# Side-chain replacements in a nanobody against ribosomal protein uS19c

The target is small ribosomal subunit protein uS19c.

Target sequence: MTRSLKKNPFVANHLLRKIEKLNKKAEKEIIVTWSRASTIIPTMIGHTIAIHNGREHLPIYITDRMVGHKLGEFAPTLNFRGHAKNDNKSRR

Starting nanobody: QGQLVESGGGLVQPGGSLRLSCADAGDISDVAVLAWYRQAPGKERELVARITSGGYTYYADFVKGRFTISRDNAKSTLYLQMNSLKPEDTAMYYCARRDGSRGGIPYWGQGTRVTVSA

The predicted pose of the binder on its target:
């Protein structure tokens, strides 16, 4: 399965601005967002982004391997009963 | 902490070049982000460039095209090649690392001084 960043990746403007600001100043801050549809781009790597799943913001540490995926893929909504169909990610 | 050691700074004329090095005593292969920051007198510390473990690079707008960041994991060393230096580049330059164990908290070196003046 390939990650694609070729098409116009969507990144919410407020998220992009927060990432730029934090990268510029080297500050530590967990970035809180509701934008599950935003695509993970390289400038996000090394940040912790707390992604809303309908109930709470789940903090997710962003790594190189996540680039091209959407933030929502790492904060599953409502479908709680052992259904991680997208990934058996604990493959490491 | 004193695991990051910067070197290569100095006095250079406008238009000149310097190569900064940052040696890390530890293994940097799994460090998510290594970066160079700078702080000019009276200003806040600001990002110059960053590089990820996967090789993605990012440069601040003010240094685009003039500086090149690179890493050598085998030597646990981060580099910044600085060309076409301007007086505005005068600052203390720091290397930093982020890892995921503490929410990406940066670890800093002691800095190396770059002075660009006639």

None of these nanobodies has been made or assayed, so every structure and binding effect is a prediction.

## Leucine in place of Gly103

Gly103, in the nanobody's CDR3 loop, only grazes the target's Lys28 and Thr48. With leucine there, predicted affinity is about the same, and the starting design remains the current lead. Leu103 makes a backbone hydrogen bond to target Thr48, apparently too little to matter here.

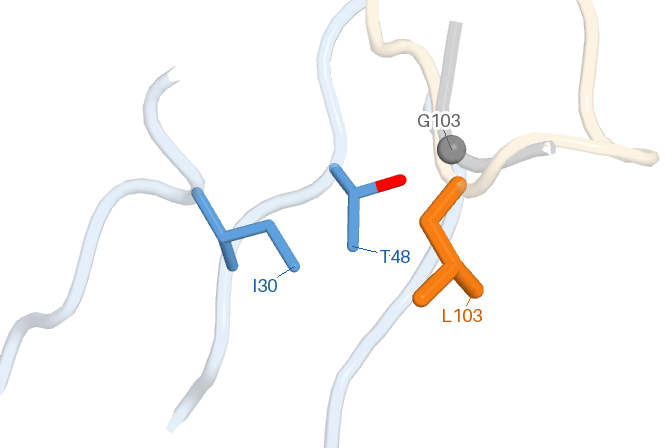
Leucine in place of Gly103 near target Ile30 and Thr48, with the old residue gray, the new one orange and the target's residues blue. In every panel, a dashed line is a polar contact in that particular model; the text goes by what most predictions agree on, which may be fewer bonds.

## Arginine in place of Thr52

Thr52, in CDR2, rests against the target's Ile45 and hydrogen-bonds to its Asp64. The replacement is expected to hurt badly and is dropped. The model finds no reliable binding arrangement. Arginine could in principle pair with an aspartate, but it is probably too long for this space.

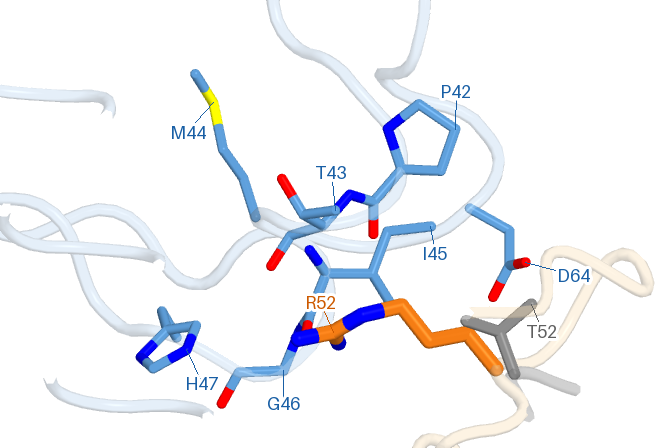
Arginine in place of Thr52, overlaid on the earlier pose, with target Pro42 through His47 and Asp64.

## Lysine in place of Gly100

Gly100, in CDR3, makes a backbone hydrogen bond to target Tyr61. Predicted affinity is higher with lysine, and this candidate becomes the current lead.

Lys100 keeps the bond and lies against the target's Tyr61 and Thr63. Elsewhere, nanobody Arg98 and Gly103 gain backbone hydrogen bonds to target Tyr61 and Thr48, respectively, and nanobody Pro106 meets target Glu27. No salt bridge to the lysine appears, so the benefit may come from packing and a better-seated loop.

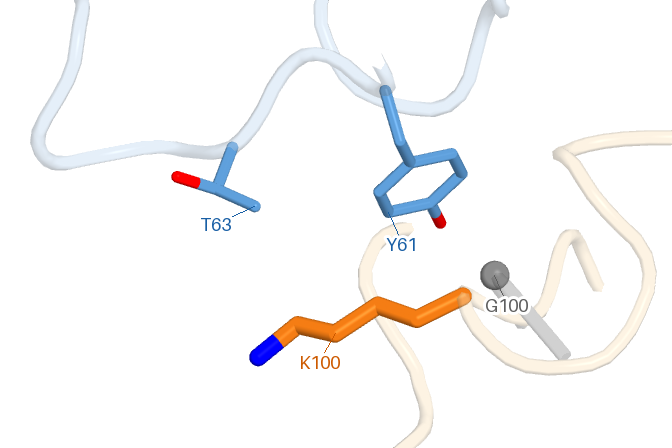
Lysine in place of Gly100, with target Tyr61 and Thr63.

## Arginine in place of Thr52, alongside Lys100

In the current lead, Thr52 still touches target Ile45 and bonds to target Asp64. By the model, the arginine candidate is again far less likely to bind, and it is set aside. It has no dependable pose, suggesting that the altered CDR3 cannot offset a poor fit in CDR2.

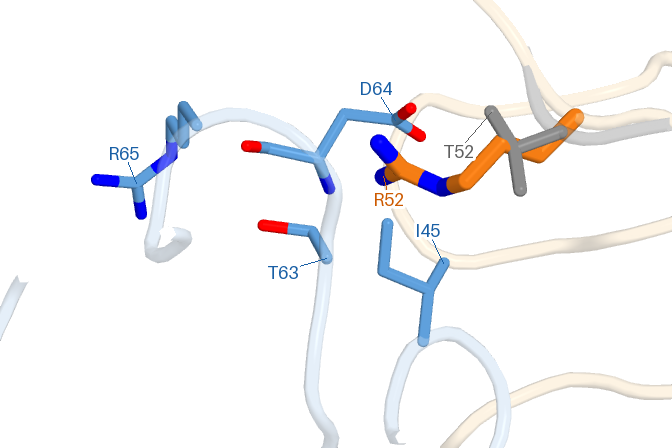
Arginine in place of Thr52, overlaid on the earlier pose, with target Ile45, Thr63, Asp64 and Arg65.

## Alanine in place of Gly54, proline in place of Lys100 and serine in place of Pro106

The backbone of Gly54, in CDR2, bonds to target Asp64. In CDR3, Lys100 engages target Tyr61 and Thr63, while Pro106 lies along target Ala26, Glu27 and Lys28. Together the replacements give much lower predicted affinity, so the current lead stands. The candidate cannot be placed with confidence, and this result alone does not say which replacement is responsible.

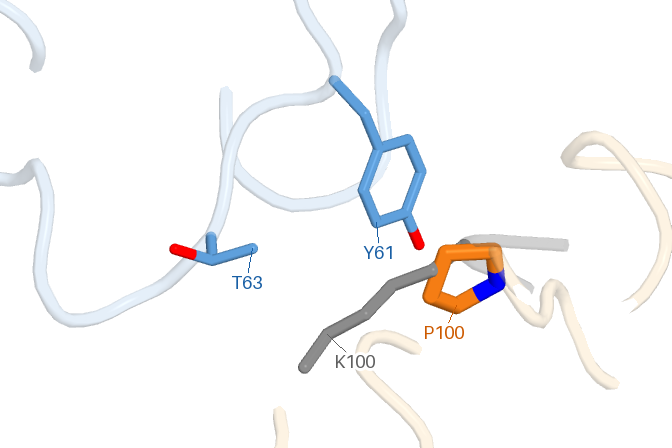
Proline in place of Lys100, with target Tyr61 and Thr63.

## Phenylalanine in place of Ala32

Ala32, in CDR1, sits against target Tyr61. Phenylalanine leaves predicted affinity essentially unchanged and is not carried forward. Its ring hardly meets that tyrosine, but neighboring Val31 gains a backbone hydrogen bond to it and packs against both it and target Thr63. The loss and gains plausibly cancel.

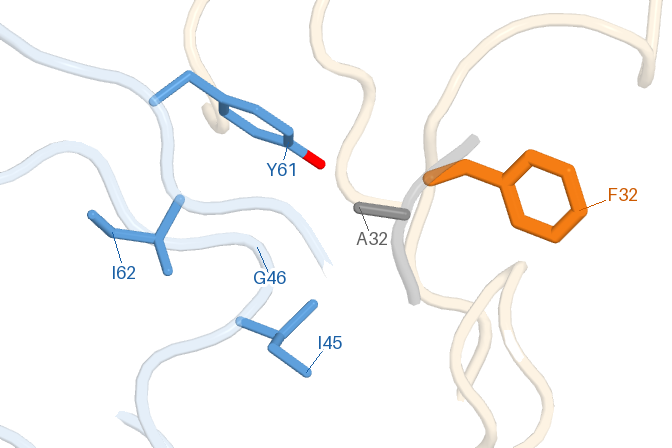
Phenylalanine in place of Ala32, with target Ile45, Gly46, Tyr61 and Ile62.

## Proline in place of Gly103

In the current lead, the backbone of Gly103 hydrogen-bonds to target Thr48. Proline is expected to hurt greatly and is not kept. No trustworthy complex emerges. Proline lacks an amide hydrogen and restricts backbone angles, and either property could prevent this part of CDR3 from pairing with the target.

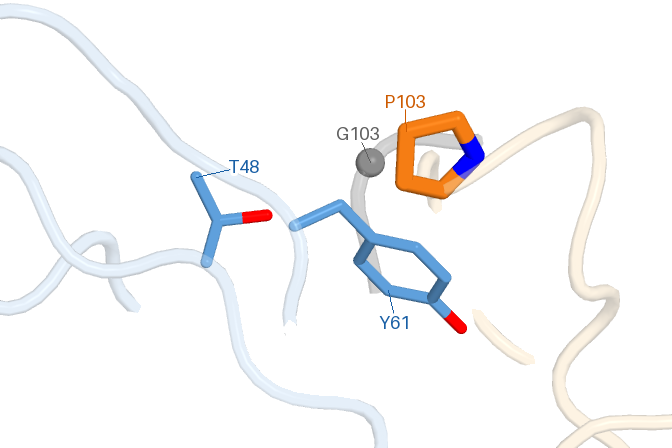
Proline in place of Gly103, with target Thr48 and Tyr61.

## Isoleucine in place of Asp99

Asp99, in CDR3, has only glancing contact with target Tyr61. The model makes this candidate less likely to bind, leaving the current lead in place.

Ile99 is just as peripheral, but nanobody Arg98 and Lys100 lose their backbone bonds to target Tyr61, and Pro106 parts from target Glu27. Aspartate may support the loop's shape while touching little of the target itself.

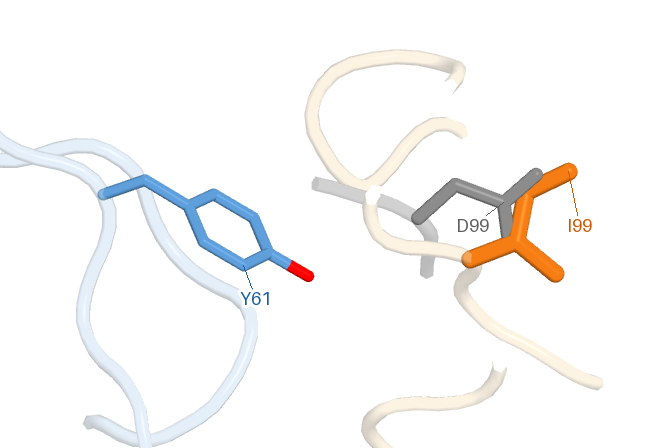
Isoleucine in place of Asp99, with target Tyr61.

## Glutamate in place of Arg50

Arg50, in CDR2, hydrogen-bonds to the backbone of target Ile45. Predicted affinity falls with the charge reversal, which is discarded.

Glu50 touches the target's Pro42 and Thr43, bonding to that threonine's backbone and side chain, and the nanobody shifts. Its Val33 and Thr52 now reach target Pro42, and its Tyr56 reaches target Gly68. However, Ala32 leaves target Tyr61, and framework Tyr37 loses target Asn23 and Ala26. Glutamate cannot donate hydrogen bonds as arginine does, and finding new partners seems to cost more than it returns.

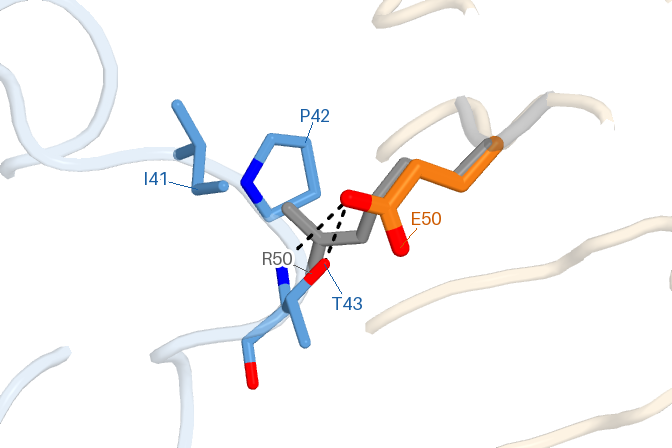
Glutamate in place of Arg50, with the old binder overlaid on the new pose, beside target Ile41, Pro42 and Thr43.

## Proline in place of Ala32, proline in place of Arg98 and glutamate in place of Ile105

Ala32, in CDR1, contacts target Tyr61. In CDR3, Arg98 rests on target Gly46 and makes a backbone bond to the same tyrosine, while Ile105 leans on target Lys28. The combination is far less likely to bind, by the model, and goes no further. Its pose is too uncertain to interpret. The prolines might distort their loops, but no replacement can be singled out.

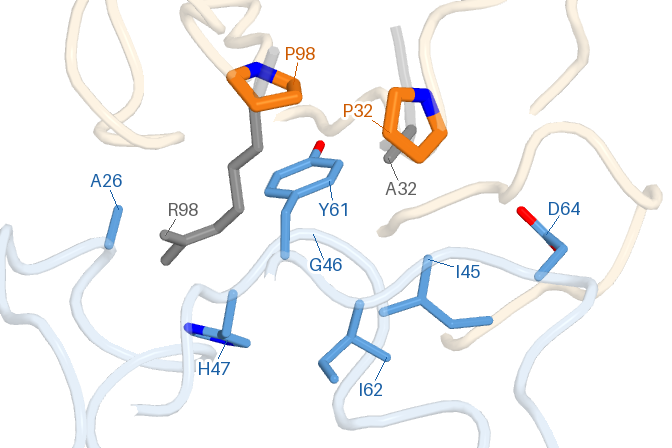
Prolines in place of Arg98 and Ala32, overlaid on the earlier pose, with target Ala26, Ile45, Gly46, His47, Tyr61, Ile62 and Asp64.

## Histidine in place of Gly104

Gly104, in CDR3, brushes the target's Gly46, Thr48 and Tyr61. Histidine is expected to hurt, so glycine stays. His104 finds no lasting partner on the target, and target Tyr61 loses its packing with nanobody Ala32 and its backbone bonds with Arg98 and Lys100. The loop probably needs glycine's small size or flexibility here.

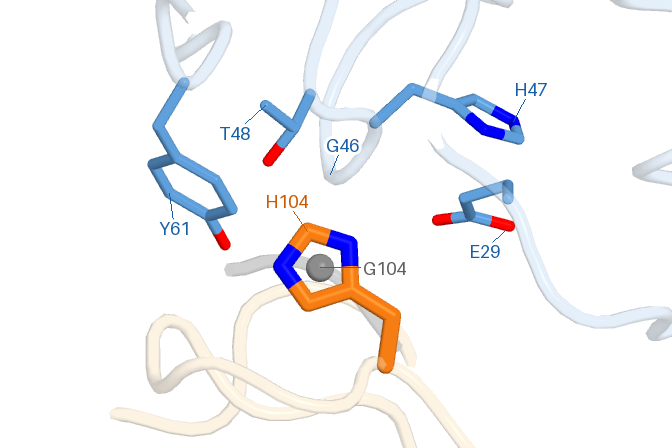
Histidine in place of Gly104, with target Glu29, Gly46, His47, Thr48 and Tyr61.

## Isoleucine in place of Lys100

Lys100 lies against the target's Tyr61 and Thr63, with a backbone bond to the tyrosine. This candidate has lower predicted affinity and does not displace the current lead.

Ile100 scarcely reaches the tyrosine. Also lost are the salt bridge from framework Glu44 to target Lys25, the bond from Gly103 to target Thr48, and the contact of Pro106 with target Glu27. Isoleucine branches close to the backbone, which may suit this loop poorly.

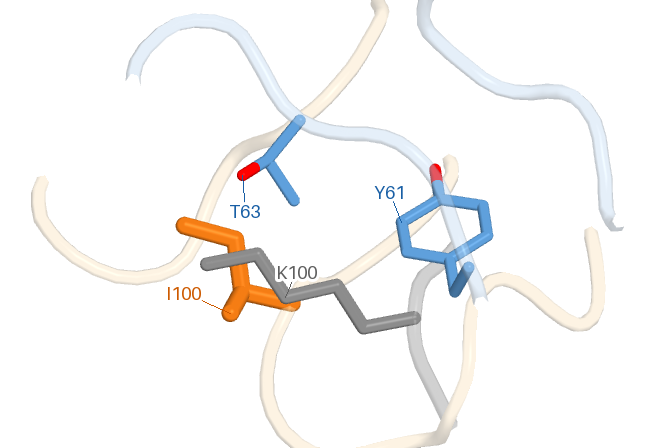
Isoleucine in place of Lys100, with target Tyr61 and Thr63.

## Proline in place of Lys100

The same lysine, in contact with target Tyr61 and Thr63, now gives way to proline with no accompanying replacement. Proline is expected to help, and the candidate becomes the current lead.

Pro100 rests against target Tyr61 without the backbone bond. Nanobody Ala32 loses that tyrosine, while Val31 gains a backbone bond to it and packs against it and target Thr63. Proline may hold CDR3 in a shape that lets CDR1 settle differently. The earlier combination containing Pro100 therefore probably suffers from Ala54, Ser106 or an interplay among its replacements.

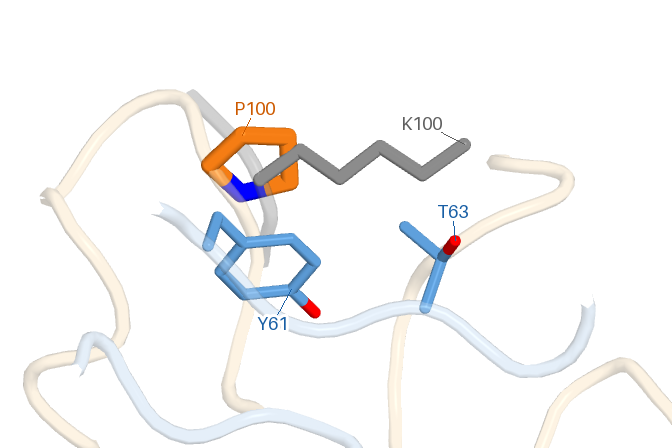
Proline in place of Lys100, with target Tyr61 and Thr63.

## Valine in place of Ser53

Ser53, in CDR2, hydrogen-bonds to target Asp64. With valine the nanobody is less likely to bind, by the model, and the current lead is unchanged. Val53 has no hydroxyl and only skims the aspartate. Trading a hydrogen bond for a nonpolar group beside a charge is the likely cost.

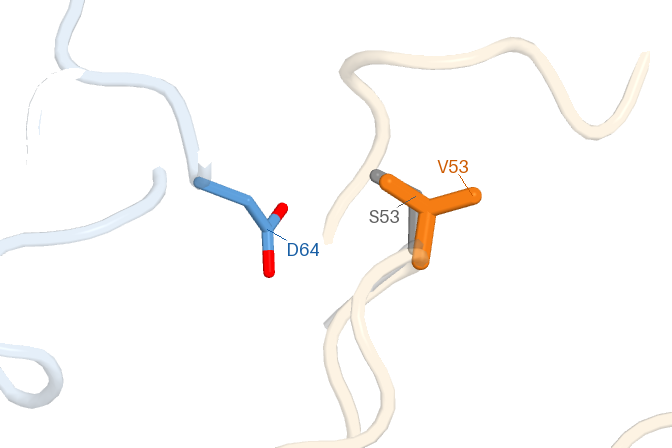
Valine in place of Ser53, with target Asp64.

## Threonine in place of Ser53, leucine in place of Tyr58 and leucine in place of Gly103

In CDR2, Ser53 bonds to target Asp64, and Tyr58 covers target Pro42 and Thr43. In CDR3, Gly103 makes its backbone bond to target Thr48. Predicted affinity rises, and all three replacements enter the current lead.

Thr53 loses the hydrogen bond and only grazes the aspartate, while Leu58 meets target Asn23. Leu103 keeps the backbone bond and adds nonpolar contact with target Ile30. The new packing may outweigh the lost bond, but the credit belongs to the set, since Leu103 alone makes no clear difference in the starting design.

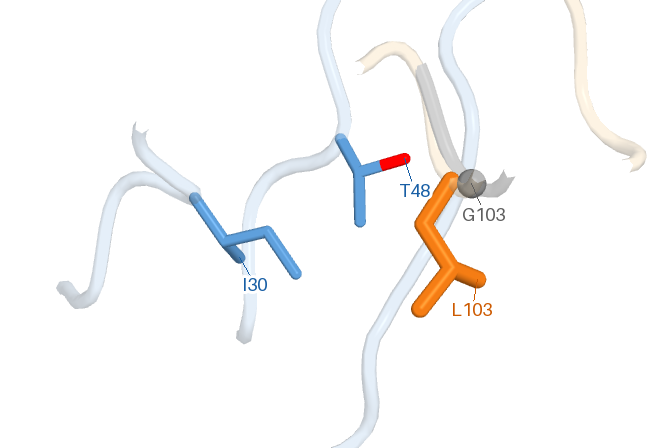
Leucine in place of Gly103, with target Ile30 and Thr48.

## Threonine in place of Pro106

Pro106, in CDR3, nestles against the target loop formed by Ala26, Glu27 and Lys28. Threonine lowers predicted affinity sharply, so proline is retained. Thr106 keeps only faint contact with target Lys28, and nanobody Val33 loses target Gly46. The proline ring probably supplies both a fitting surface and useful stiffness.

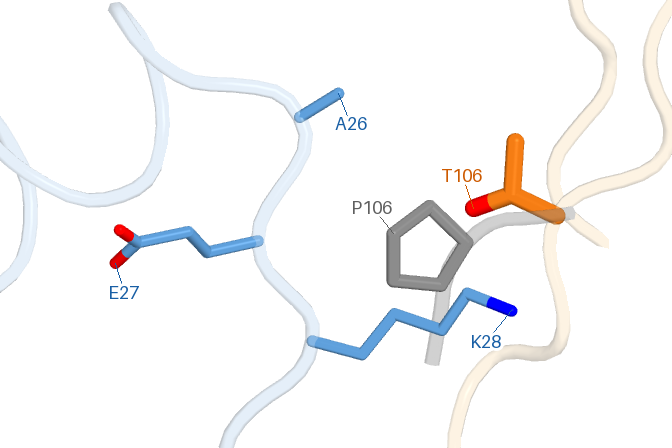
Threonine in place of Pro106, with target Ala26, Glu27 and Lys28.

## The final design and what the target wants

The best design overall has threonine in place of Ser53, leucine in place of Tyr58, proline in place of Gly100 and leucine in place of Gly103. Its predicted affinity is far higher than the starting nanobody's, and its interface is modelled with confidence.

Final nanobody: QGQLVESGGGLVQPGGSLRLSCADAGDISDVAVLAWYRQAPGKERELVARITTGGYTLYADFVKGRFTISRDNAKSTLYLQMNSLKPEDTAMYYCARRDPSRLGIPYWGQGTRVTVSA

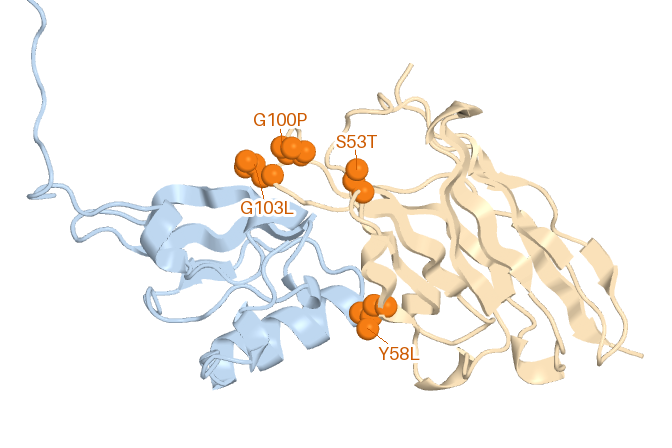
The whole final complex, with the target pale blue, the nanobody pale orange and side chains that differ from the start as orange spheres.

In CDR2, the predictions favor arginine at position 50, donating hydrogen bonds to the target backbone at Thr43 and Ile45. They also favor small residues facing target Asp64, where Thr52 and Gly54 make hydrogen bonds. Nanobody Val33 and Tyr56 give nonpolar cover to target Ile45. Framework Tyr37, Glu44, Leu47 and Trp108 hold the target from Asn23 to Ala26, although no candidate varies them.

In CDR3, they favor close packing and a loop shape that preserves backbone hydrogen bonds. Arg98 and Pro100 join CDR1's Val31 around target Tyr61. Position 103 accepts glycine or leucine, whose backbones can bond to target Thr48, and nonpolar Ile105 and Pro106 line the target from Ala26 to Glu29.

The predictions argue against glutamate at nanobody position 50, arginine at 52, valine at 53, isoleucine at 100, proline at 103 and threonine at 106. They also favor keeping Asp99 and Gly104, which touch little of the target but appear to position the residues that do.